Varying a minibinder against a sigma-70 region 2 protein

The starting design is a 70-residue minibinder with three helices, set against a mostly helical surface of an RNA polymerase sigma-70 region 2 domain-containing protein from Planococcaceae. All structures here, and all verdicts on binding, are computed rather than measured.

Target sequence: MTTDERLIIRLSNQEQQSLVDLYDRYSQLLWKISYRAVADDAICEQILRQVFQDVWARPHDFNIGKKLSILLVECCQSKIRLLTMQKSS

Starting design: MSDEELKAFERRELGPDADETPAQRYRMAKSLLRVLVDLITTMFGAQGGTPEELAYYKAQAEAKFRRFAA

Predicted structure:
Amino acid sequence: MTTDERLIIRLSNQEQQSLVDLYDRYSQLLWKISYRAVADDAICEQILRQVFQDVWARPHDFNIGKKLSILLVECCQSKIRLLTMQKSS
Amino acid sequence: MSDEELKAFERRELGPDADETPAQRYRMAKSLLRVLVDLITTMFGAQGGTPEELAYYKAQAEAKFRRFAA
């Protein structure tokens, strides 16, 4: 069983350490994707906050037959679009 | 995915942007710690987490973060 598969199971059981472990594993990747799109620390922080809030609130949305990495990136890109449409000129 | 596959995915997704200078790493590290502390406080606190449990997760985050930013 892969690390990501184990994380999904632990997240579905609402194990608090699993959110911390997921963050440790993926936050740098998601930060860099966000920062490339929006070079603003505060906006990038909000993007990451919303991604991990979604994972914690609805872990089953991240267990739908795609790789977890792809689902996290898709979620991140959706938040980038949402937050930059609200704040860009 | 394995740790190796994640690194490959990151390089494919970011290219040269996967690398950071020490100054960029420090700025990113500060922001990442702030976000994680906020998540612990709001989400774990809302589930009835004890002050001791919140302190445990915050201390863990700070320690990992200090090592990463160094």

The binder's second helix is the center of the interface. Its L32, V35, L36 and L39 gather around target Y23, its M43 and F44 meet target W56, and its R34 and D38 form salt bridges with target E45 and R49. The first helix covers target L29 and I33, while the third rests near target Q17 and V20. Each step is compared with the baseline, meaning the best design so far, and only a predicted improvement is carried forward.

The first step is L32K, in the second helix. This mutant is expected to bind just as the starting design does. Leucine lies against target Y23, S27, Q28 and W31, and lysine keeps all but W31, presumably because its long carbon stem can stand in for leucine. The baseline keeps L32.

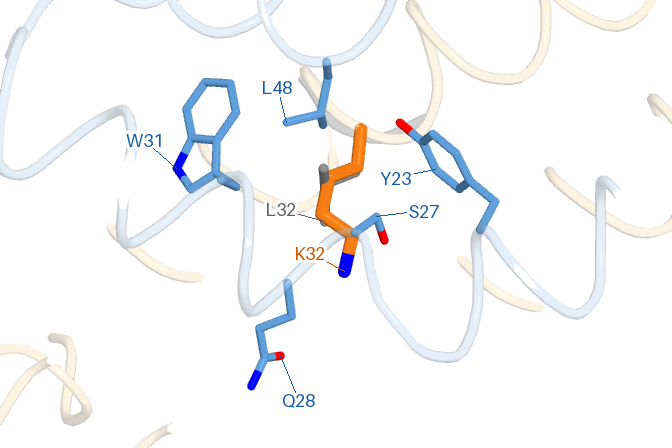
L32K near target Y23, S27, Q28 and W31, with the old side chain in gray, the new one in orange and target residues in blue. Dashes in these pictures mark polar contacts in a single prediction; the text counts only contacts that most of the models share.

If L6I and D17Q are applied together, predicted binding stays flat. In the first helix, isoleucine keeps leucine's contacts with target R25 and Y26 and adds L29, though binder F9 and E13 each lose some packing. In the following loop, binder D17 only grazes target K32 and R36, and glutamine finds no lasting partner.

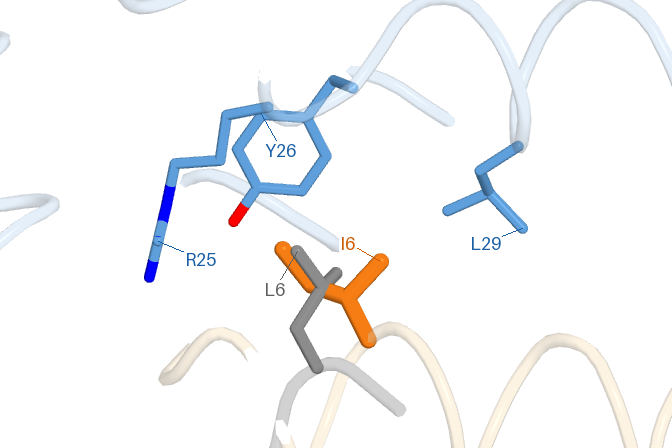
L6I beside target R25, Y26 and L29.

With S2N in place, the binder is predicted to hold the target about as well as before. Serine and asparagine are both small and polar, and at this spot near the start of the chain both merely brush target R25.

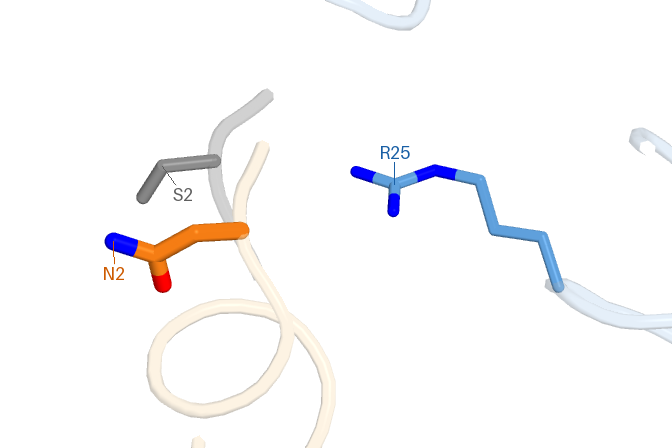
S2N beside target R25.

In the M43N variant, computed recognition of the target is level with the baseline. Late in the second helix, methionine leans on target Q53 and W56. Asparagine still touches W56 and makes a hydrogen bond to Q53, which may compensate for its smaller nonpolar surface.

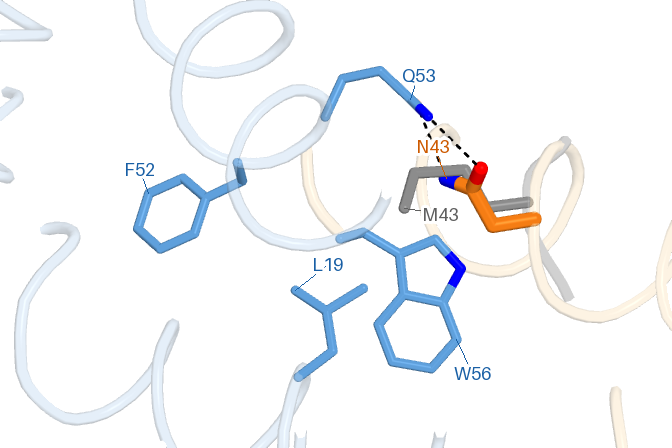
M43N among target L19, F52, Q53 and W56.

The M1H mutant should bind much as the baseline does, according to the prediction. Histidine replaces methionine's packing against target S69 with a hydrogen bond. The backbone hydrogen bonds to target D4 and R25 persist, which may be why the side chain matters little.

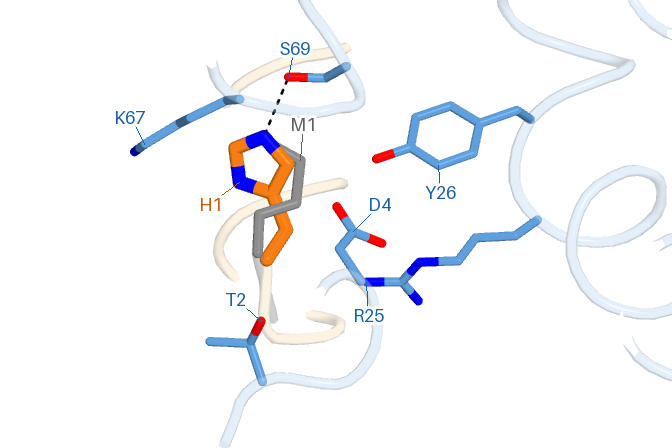
M1H near target D4, R25 and S69.

If G49A is made in the loop between the second and third helices, predicted binding goes up. Glycine has no stable contact with the target, and alanine only skims target Q16. Elsewhere, binder M43 picks up target L19 while binder L39 loses target R49. These contacts hardly explain the gain, though alanine may help by making the loop less flexible. G49A joins the baseline.

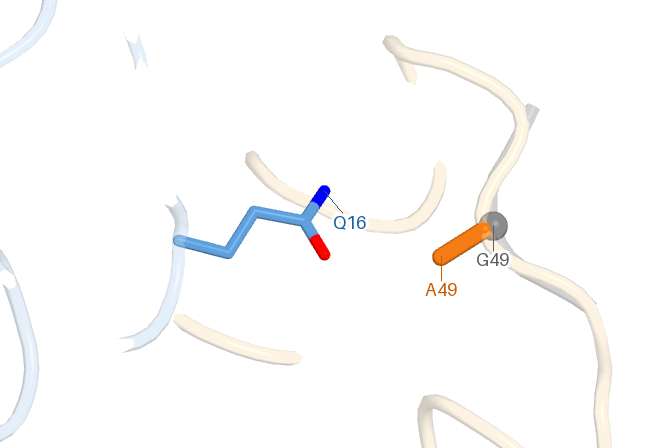
G49A beside target Q16.

With E13Y in the first helix, expected binding is about the same. Tyrosine preserves glutamate's contact with target I33 and the backbone hydrogen bond to target R36. It also reaches target V73 and hydrogen bonds to target Q77, but the wider footprint brings no clear benefit, and the mutation is dropped.

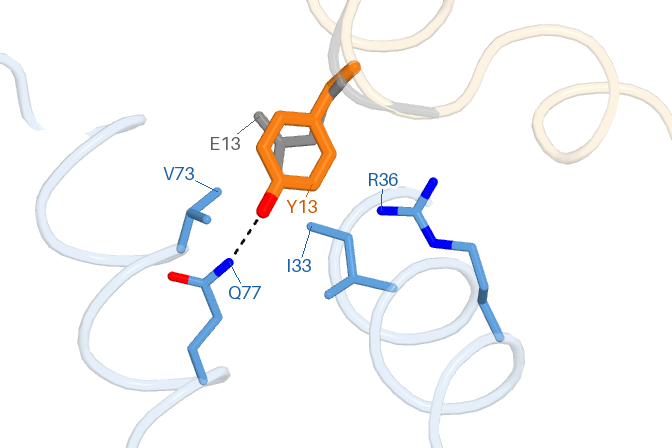
E13Y among target I33, R36, V73 and Q77.

In the K64M variant, predicted recognition improves over the baseline. From the third helix, lysine forms a salt bridge with target D24. Methionine stays against that residue and also meets the ring of target Y23. Meanwhile binder R67 takes over the salt bridge, binder Q60 settles on target V20, and binder L39 regains target R49. A reasonable reading is that a nonpolar side chain suits this edge of the hydrophobic patch when a neighbor can pair with the charge. The baseline now carries G49A and K64M.

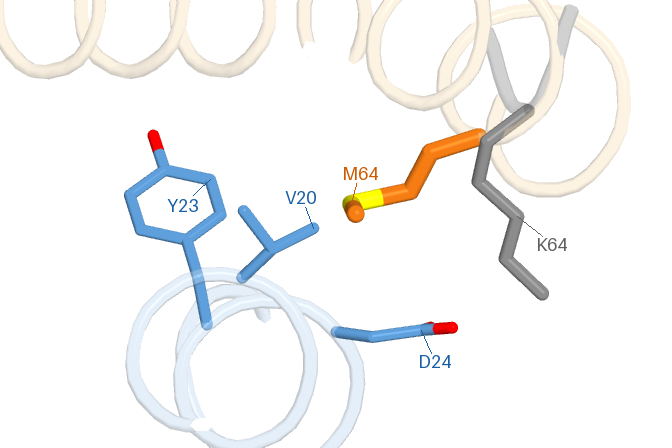
K64M beside target V20, Y23 and D24.

The M43F mutant is expected to match this new baseline. Phenylalanine keeps methionine's contacts with target Q53 and W56 and extends to L19 and F52, while binder L39 slips off target R49. Since asparagine is also neutral here, the position seems to accept quite different side chains.

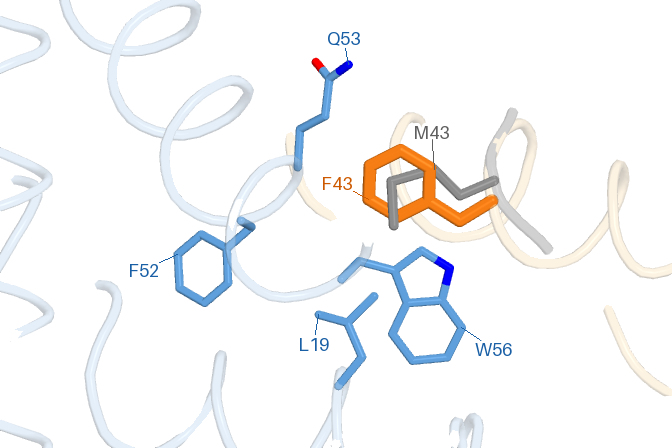
M43F among target L19, F52, Q53 and W56.

If E10F and M64I are combined, modelled binding holds steady. In the first helix, phenylalanine gives up glutamate's salt bridge with target K32, keeps target L29 and adds target Y26. Isoleucine at binder position 64 touches target D24 but no longer Y23. Gains and losses may cancel, or both mutations may be harmless. Neither is kept.

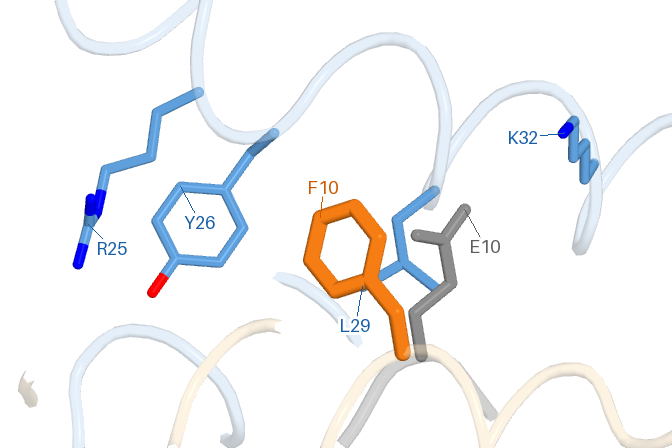
E10F near target R25, Y26, L29 and K32.

With A18G and M64I in place, the binder plausibly binds the same, going by the computation. Glycine loses the backbone hydrogen bond from the binder's loop to target K32, and isoleucine again falls short of target Y23. That ring contact thus looks dispensable, and the advantage of methionine over lysine may lie more in being nonpolar.

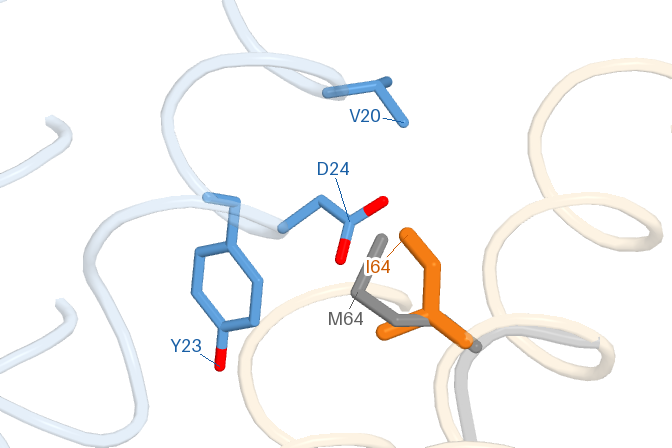
M64I beside target V20, Y23 and D24.

In the variant with E13L and D17E, predicted recognition is on a par with the baseline. Leucine trades glutamate's contact with target I33 for target V73, another nonpolar partner, and retains the backbone bond to target R36. Glutamate at binder position 17 loses what was only a glancing contact for aspartate.

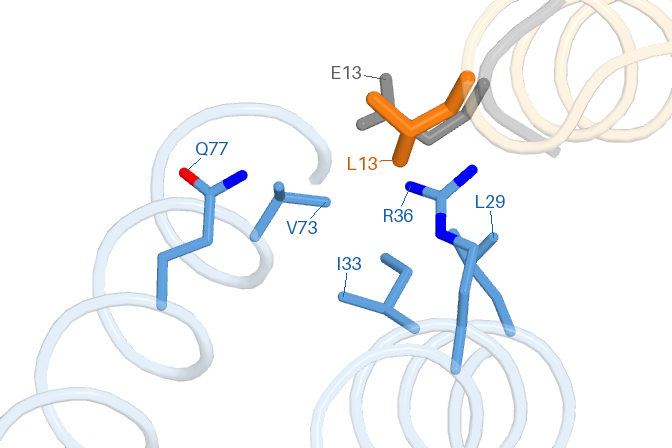
E13L near target I33, R36 and V73.

The double mutant with R27H and M28D, early in the second helix, is computed to bind about as tightly as the baseline. Binder R27 is by now only loosely in touch with target Y35 and D41, whereas histidine hydrogen bonds to D41. Aspartate abandons methionine's packing with target Q28 and K32 but stays on target W31 and hydrogen bonds to it. The new polar bonds may offset the lost packing.

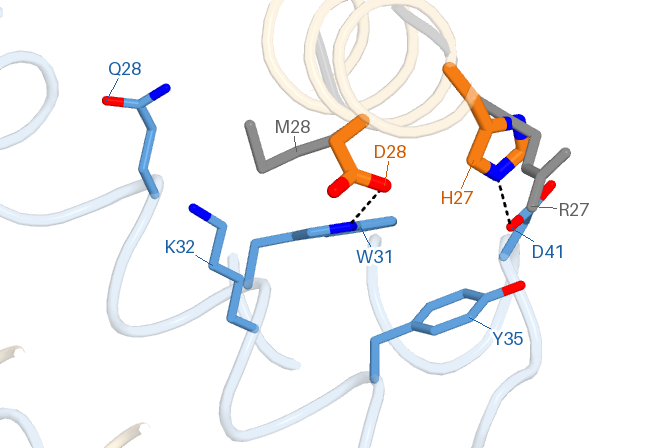
R27H and M28D near target Q28, W31, K32, Y35 and D41.

If M1E and L6F are introduced, binding is predicted to stay where it is. Glutamate hydrogen bonds to target Y26 and S69, but methionine's backbone bonds to target D4 and R25 are gone, and a negative charge now sits near the acidic D4. Phenylalanine covers target R25 and Y26 as leucine does. The rearrangement appears to be an even trade.

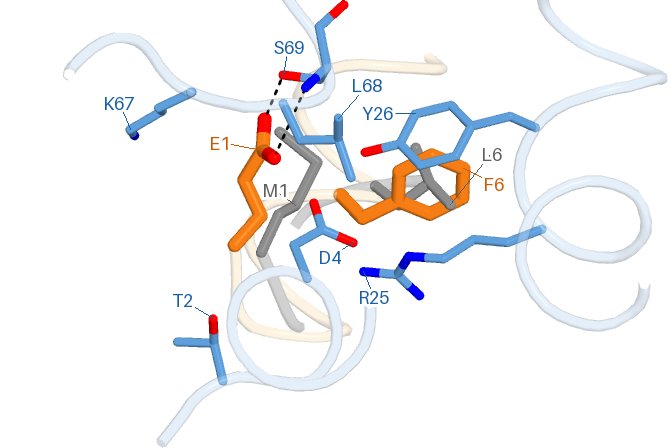
M1E and L6F near target D4, R25, Y26, K67 and S69.

With L32M and R67E in place, the binder is expected to bind more weakly. Methionine reproduces leucine's contacts, so suspicion falls on the third helix, where glutamate removes arginine's salt bridge to target D24 and could be repelled by it. Nearby, binder Q60 loses target V20 and binder M64 loses target Y23. The charge reversal is the likelier cause, although it is not tested alone. Both mutations are discarded.

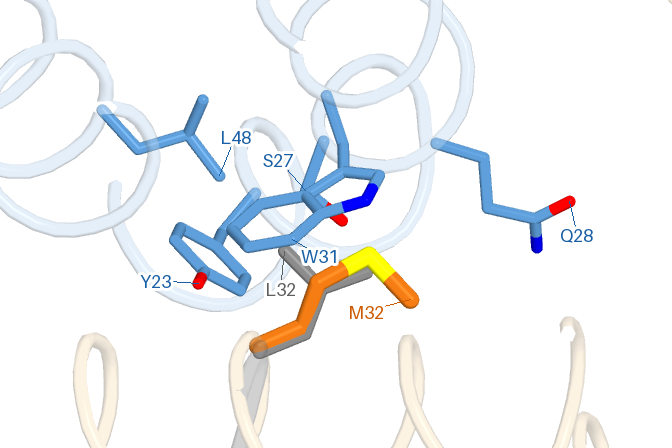
L32M among target Y23, S27, Q28 and W31.

In the variant with E13I and E20M, modelled recognition is better than in the baseline. Isoleucine keeps the backbone bond to target R36 and offers target I33 a nonpolar partner in place of glutamate. In the loop, methionine swaps a salt bridge with target K32 for packing against it, and binder D17 gains a salt bridge to target R36. Shedding two negative charges may let this acidic stretch settle more comfortably. Other uncharged side chains at binder position 13 bring no gain, however, and neither mutation can be credited separately. Both enter the baseline.

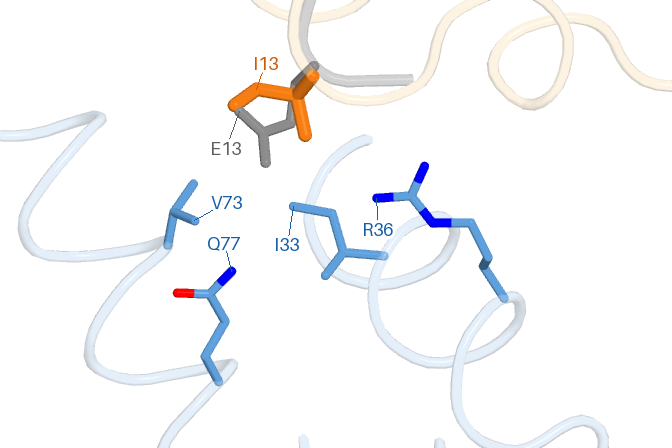
E13I among target I33, R36, V73 and Q77.

The S31R mutant is predicted to bind about as well as that baseline. In the second helix, serine touches target W31 and hydrogen bonds to target E45. Arginine stays on W31 and forms salt bridges with target D41 and E45, while binder V35 loses target L48. That loss, or the cost of immobilizing a long side chain, may cancel the attraction. S31 stays.

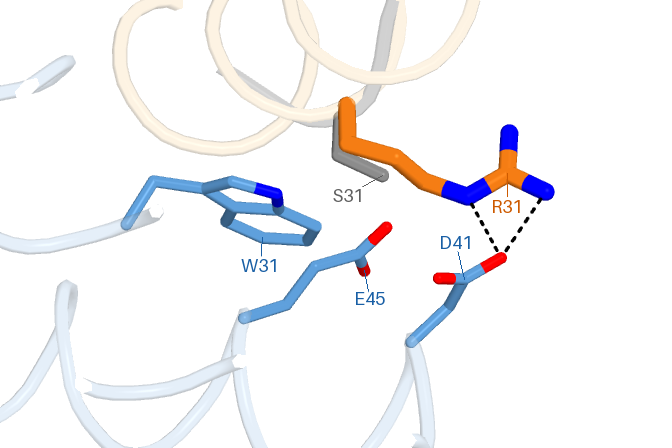
S31R beside target W31, D41 and E45.

The best design of the series carries E13I, E20M, G49A and K64M. It ranks far above the start in predicted binding, and its interface is modelled with confidence.

Final design: MSDEELKAFERRILGPDADMTPAQRYRMAKSLLRVLVDLITTMFGAQGATPEELAYYKAQAEAMFRRFAA

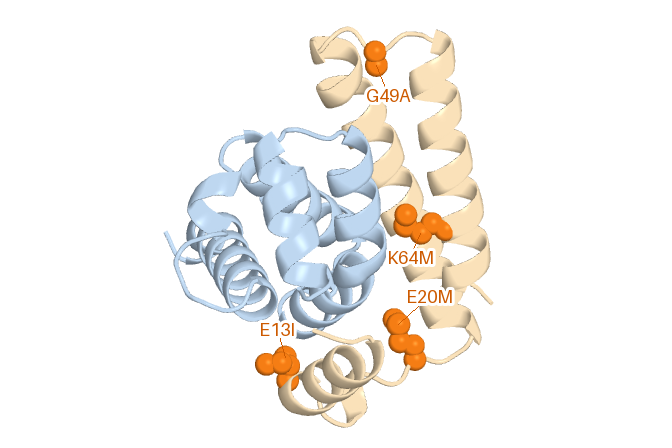
The final complex, with the target in pale blue, the binder in pale orange and the side chains that differ from the start as orange spheres.

Against this target, the predictions favor a largely nonpolar second helix, with binder L32, V35, L36 and L39 around target Y23 and binder F44 against target L19, V20 and W56. Complementary charges line that core, pairing binder R34, D38 and R67 with target E45, R49 and D24. Most of these positions are never varied, so their importance is inferred from the modelled structure.

The predictions also favor a nonpolar side chain over lysine at binder position 64, alanine over glycine at 49, and isoleucine at 13 together with methionine at 20, facing target I33 and K32. Binder positions 1, 2, 31, 32 and 43 tolerate changes in chemistry, but simply adding contacts with a larger side chain, as in E13Y, M43F or S31R, earns no predicted gain. The combination to avoid is L32M with R67E, most likely because it puts an acid where target D24 is better served by a positive charge.